Target, the HTH-type transcriptional repressor YtrA from Planctomycetaceae (possibly just one domain): MFFQIESGSGVPIFEQICRQVKYAIAQGSFKPGDLLPSVRELAGTLAVNANTIARSYRELQREGIVISVRGTGMEITKEAKTICVKERKRLAQENLTSVLAEAQASELSESEVRTWMDREIRRLWK

Starting design, a 93-residue minibinder: SSEARERARRQEQIIHALLVLAPSLKQALVKPERSEEYAEKAGLALKEVGLDPEQREAIRDFTRRFFSEHLGEERGRKAAEAFIRRIDEVIDQ

The site on YtrA includes the N-terminal loop from M1 to E6, a helix bearing Q16, I17, Q20, V21 and Y23, a loop running through F30, L35, L36 and P37, and a second helix bearing E41, L42, T45 and L46. Much of it is hydrophobic, with polar and charged groups mixed in.

All structures and binding effects here are model predictions, and experiments might show something different. Each variant is made from, and compared with, the best design so far, called the parent. The first parent is the starting design, which has no reliable predicted placement on the target.

## Variant 1: F62D

F62D swaps an aromatic ring in the binder's third helix for a short acid. Since the parent is not firmly docked, F62 has no known target partner. When F62D is introduced, the predicted complex is weaker. The variant's placement is also uncertain, so contacts offer no explanation, and the starting design stays.

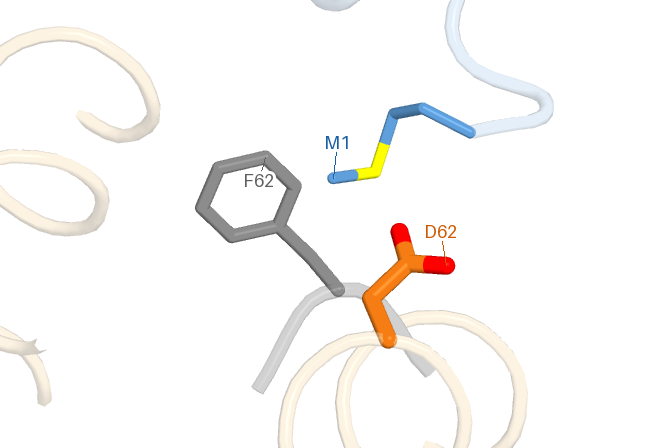
F62D near target M1, with the old binder laid onto the new pose; in close-ups the old side chain is gray, the new one orange and target residues blue. Dashes in these pictures mark polar contacts in a single prediction; only those that persist from model to model count as bonds in the text.

## Variant 2: L21F

In the binder's first helix, L21F enlarges a hydrophobic side chain that has no established contacts. The modelled interface is worse than the parent's. The added bulk brings no dependable docking, and the substitution is dropped.

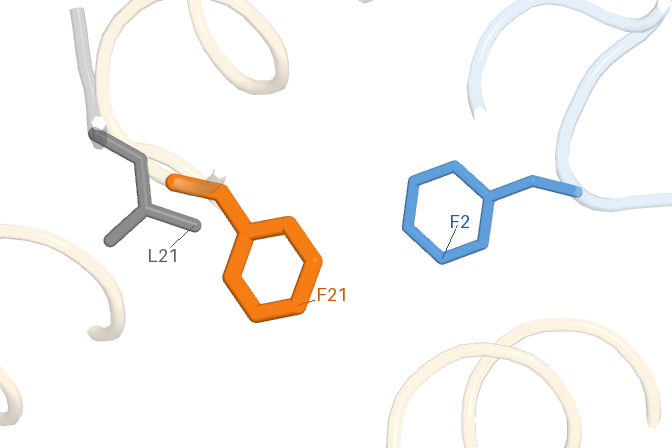
L21F beside target F2.

## Variant 3: F62L

F62L keeps binder position 62 greasy but removes the ring, whose partners remain unknown. If tested, it is expected to come out behind the parent. Leucine leaves the binding mode just as unsettled as aspartate does, and F62 stays.

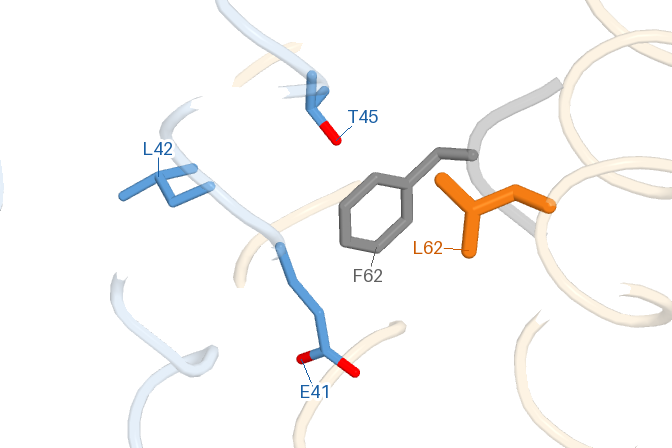
F62L with target E41, L42 and T45.

## Variant 4: A4G+E12M+L19E

A4G+E12M+L19E puts a flexible glycine into the binder's first helix, turns an acid hydrophobic and turns a leucine acidic. None of the old residues has a trustworthy contact. The predicted verdict is that binding worsens. The pose stays unresolved, and the set is discarded. Glycine tends to destabilize helices, but no single substitution can be blamed.

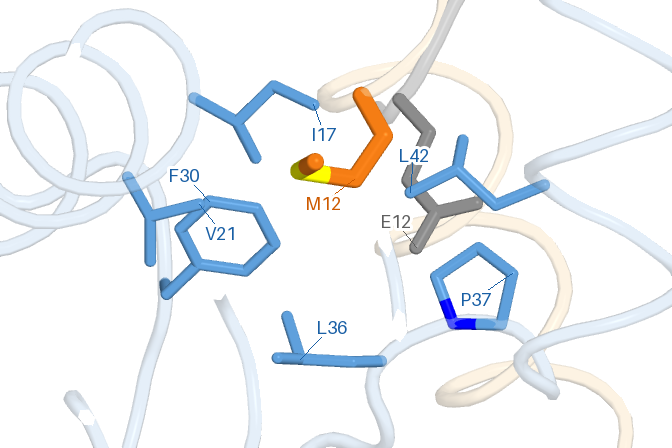
E12M among target I17, V21, F30, L36, P37 and L42, with the old binder laid onto the new pose.

## Variant 5: L18F+E54Y+E69D

L18F+E54Y+E69D adds a ring to the binder's first helix, adds another to the third and shortens an acid there. What the old side chains touch is again unknown. With these in place, the computed complex is weaker. The binder still does not settle, leaving no structural explanation, and none is kept.

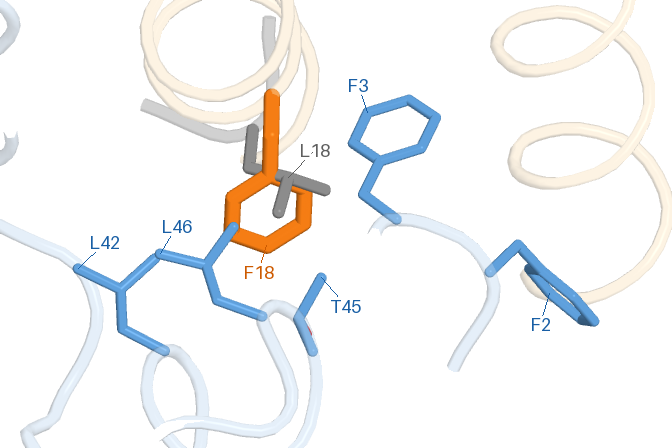
L18F with target F2, F3, L42, T45 and L46.

## Variant 6: F62S

F62S replaces the binder's F62, still without an assigned partner, with a small, neutral, polar residue. Its predicted interface is poorer than the parent's, and its docking is uncertain. In this background, acidic, aliphatic and hydroxyl side chains all trail phenylalanine, so the parent is unchanged.

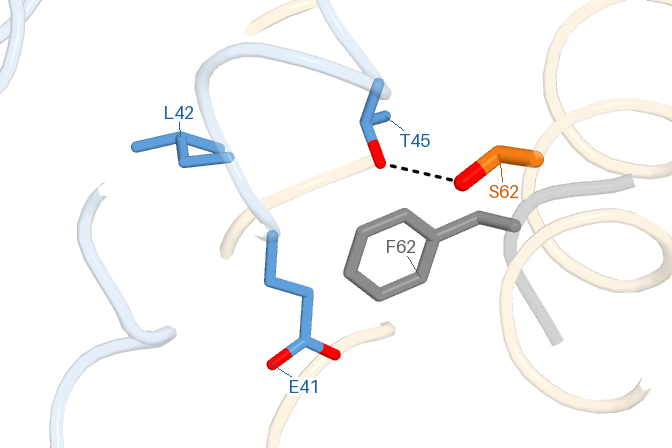
F62S near target E41, L42 and T45.

## Variant 7: R65Y

R65Y trades a positive charge in the binder's third helix for an aromatic ring. R65 has no reliable contacts. In a test, the variant is predicted to fall behind the parent. No credible pose emerges to say why, and arginine stays.

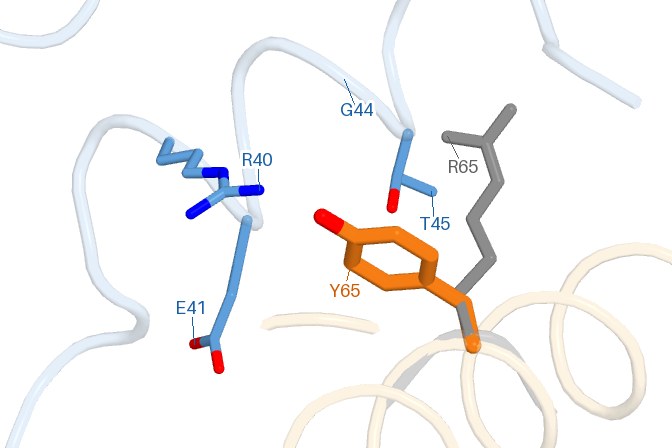
R65Y alongside target R40, E41, G44 and T45.

## Variant 8: R5L+Q11N+P23N

R5L+Q11N+P23N removes a charge, shortens an amide and replaces a proline, all in the binder's first helix and all at positions without established partners. The computed verdict is improved binding, and this becomes the parent.

The binder now has a defined place on the target. Its N11 lies against target I5 and E6 and hydrogen bonds to the E6 backbone, while its N23 rests on target F30. L5 makes no lasting contact. Asparagine suits an exposed loop backbone because its amide can both donate and accept hydrogen bonds. Removing proline may also let the helix run more regularly. The substitutions arrive together, so the credit cannot be divided.

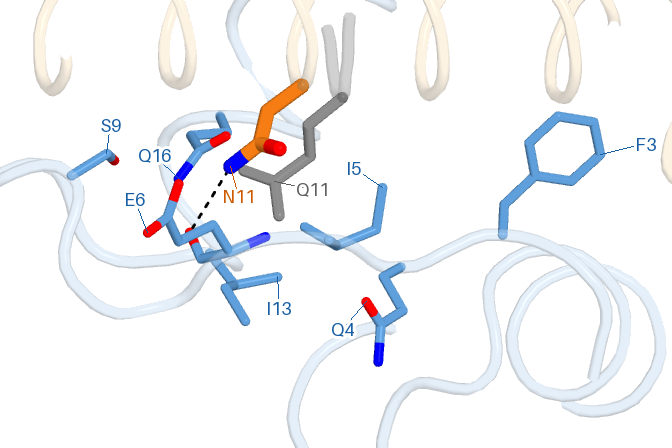
Q11N with target F3, Q4, I5, E6 and Q16.

## Variant 9: F62D

F62D is now made in the new parent, where the binder's F62 only grazes target T45. With this substitution, the predicted complex is far tighter, and it is carried forward.

D62 sits against T45 and hydrogen bonds to it. Elsewhere, binder L21 meets T45, and binder Q27 settles against target D34 and bonds to the L35 backbone. Binder R7 and N11 stop packing against target E6.

A carboxylate is a good partner for a threonine hydroxyl, which the ring could not satisfy in the same way. The identical substitution is unfavorable in variant 1, so aspartate probably pays off only once the rest of the binder holds it near T45.

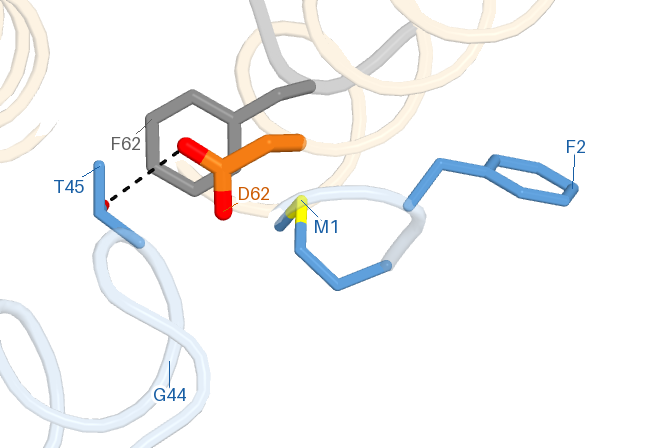
F62D with target M1, F2, G44 and T45.

## Variant 10: N23F

N23F puts an aromatic ring in the binder's first helix, where asparagine rests on target F30. The modelled interface is better than the parent's, and the variant takes over.

F23 keeps the F30 contact and extends to target L36 and P37. Binder V20 also reaches F30, while binder L21 leaves T45. These three loop residues form a nonpolar patch, which a phenyl ring probably covers better than a small polar amide.

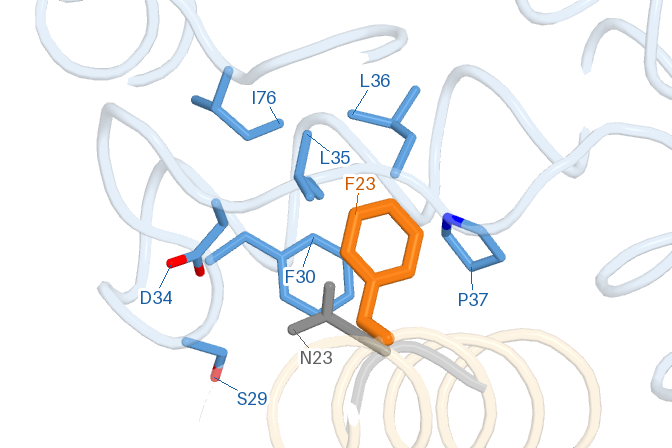
N23F with target F30, D34, L35, L36, P37 and I76.

## Variant 11: K26Y

K26Y alters a lysine in the binder's first helix that lies along target L35, L36 and P37 and forms a salt bridge with E41. If tested, it is expected to trail the parent.

Y26 touches the same loop residues and E41, but the salt bridge is gone, and binder D62 no longer packs against T45. Lysine seems to do two jobs here, with its carbon chain covering the loop and its charged tip pairing with the acid. Tyrosine can do only the first, and K26 stays.

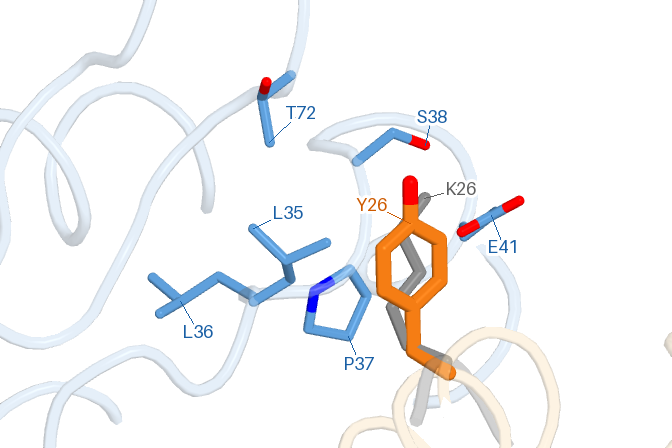
K26Y with target L35, L36, P37, S38 and E41.

## Variant 12: E6R+R9I+E12Q

E6R+R9I+E12Q changes the charges early in the binder's first helix. Its E6 and R9 have no persistent target contact, and its E12 just brushes target Q20. The predicted verdict is that binding holds about steady, so the parent is retained.

Binder R6 grazes target W116, I9 grazes V99, and Q12 lightly touches Q20, N95, S98 and V99. Binder L5 and A8 gain contacts with target W116 and E102, while binder H16 loses target Y23. These peripheral gains may be too small to matter, or may be offset by the loss.

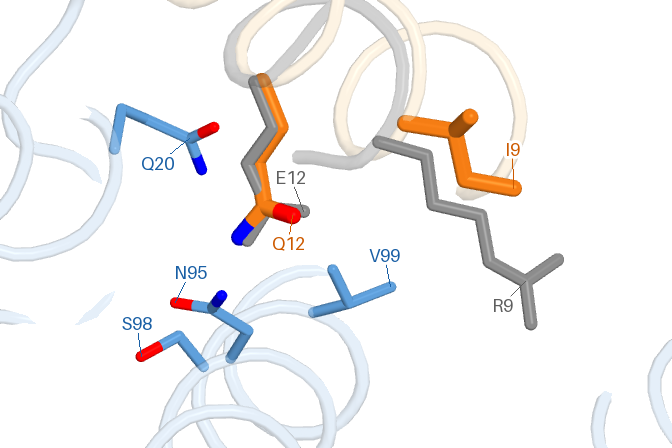
E12Q and R9I near target Q20, N95, S98 and V99, with the old binder laid onto the new pose.

## Variant 13: N11A+F23D+F66Y

In the parent, binder N11 hydrogen bonds to target Q16 and the E6 backbone, F23 covers target F30, L36 and P37, and F66, in the third helix, leans on target E41. When N11A+F23D+F66Y is introduced, the predicted complex is far weaker, and the set is rejected.

The binder loses its defined placement. Alanine cannot make the side-chain hydrogen bonds, and aspartate would bring charge to a nonpolar patch. Either could account for the decline, and the tyrosine's part is unknown.

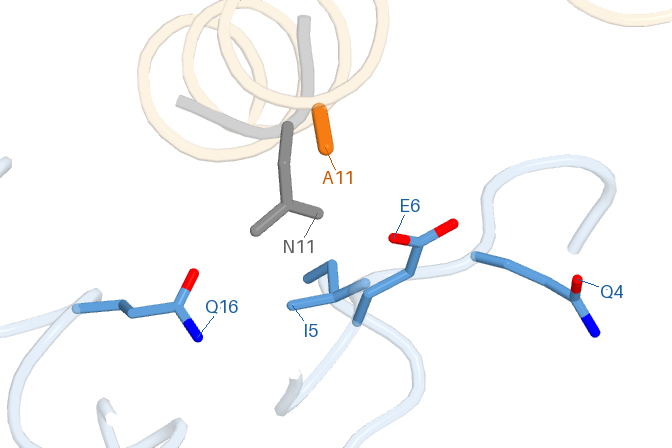
N11A with target Q4, I5, E6 and Q16, the variant laid onto the earlier design's pose.

## Variant 14: R9I

R9I alone makes a first-helix position hydrophobic, where the binder's arginine has no consistent partner. The computed interface is about equal to the parent's. I9 finds no regular partner either, and binder I15 loses touch with target I17. Position 9 appears to contribute little, and R9 stays.

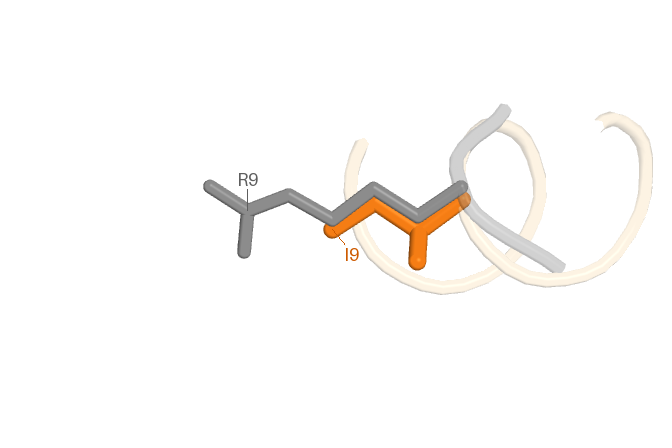
R9I, with no target residue close enough to be drawn.

## Variant 15: R9I+E12Q+Q93R

R9I+E12Q+Q93R combines two first-helix substitutions with an arginine at the binder's C-terminus. Of the old residues, only E12 reaches the target, faintly, at Q20. In a test, this variant is expected to finish roughly level with the parent, which is kept.

I9 now lies against target V99 and W116, Q12 skims target Q20, N95 and V99, and R93 stays unengaged. Whether I9 misses, grazes or rests on the target, the prediction hardly moves, suggesting that this edge adds little.

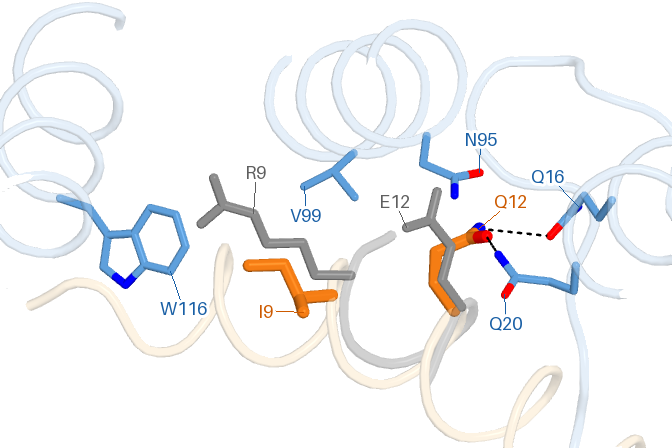
E12Q and R9I with target Q16, Q20, N95, V99 and W116, the old binder laid onto the new pose.

## Variant 16: K26M+Q27F+Q55L

K26M+Q27F+Q55L makes three polar binder residues hydrophobic. K26 lines target L35 to P37 and pairs with E41, Q27 touches target D34 and bonds to the L35 backbone, and Q55, in the third helix, rests on target F2 and F3. The predicted verdict is much worse binding, and the parent stands.

The docking becomes unreliable. Methionine cannot form the salt bridge, consistent with K26Y, and phenylalanine has no polar group for the backbone. Losing both plausibly loosens the hold on the loop, though no substitution is isolated here.

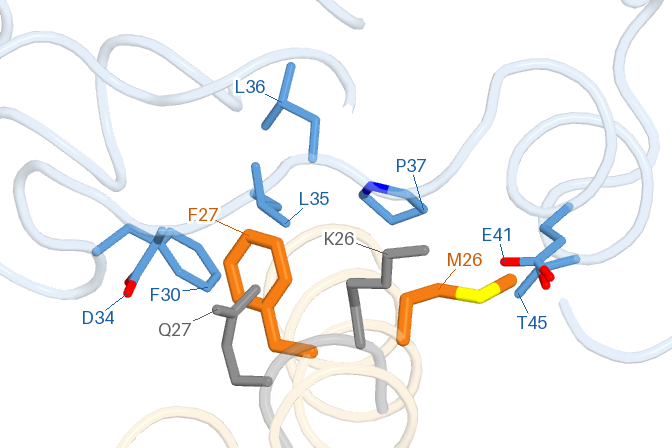
K26M and Q27F with target F30, D34, L35, L36, P37, E41 and T45.

## The final design

The best design overall is variant 10: SSEALERARRNEQIIHALLVLAFSLKQALVKPERSEEYAEKAGLALKEVGLDPEQREAIRDDTRRFFSEHLGEERGRKAAEAFIRRIDEVIDQ

It differs from the start by R5L+Q11N+P23F+F62D. Its interface is modelled with confidence, and its predicted binding is far better than the starting design's.

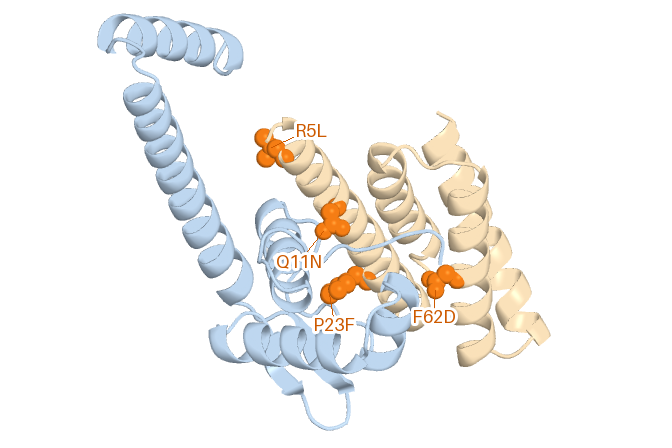
The whole final complex, with the target pale blue, the binder pale orange and side chains that differ from the start as orange spheres.

## What this target wants

The predictions favor a binder that lays its first and third helices across the site, with a hydrophobic center. Binder I14, L18, L51 and I59 gather around target F3, while I15 and L19 cover target I17, Q20, V21 and L42 between them. These roles come from the final model rather than from individual substitutions.

The best-supported choices are an aromatic ring at binder position 23 for target F30, L36 and P37, a long, positively charged side chain at 26 for E41, and, once the binder is docked, aspartate at 62 for T45. The models also favor amides at 11 and 27 that hydrogen bond to the backbone of target loops, though neither is tested alone.

The predictions argue against trading these polar contacts for hydrophobic side chains and, less directly, against an acid at 23. Changes tried at binder positions 6, 9, 12 and 93 bring no clear predicted gain.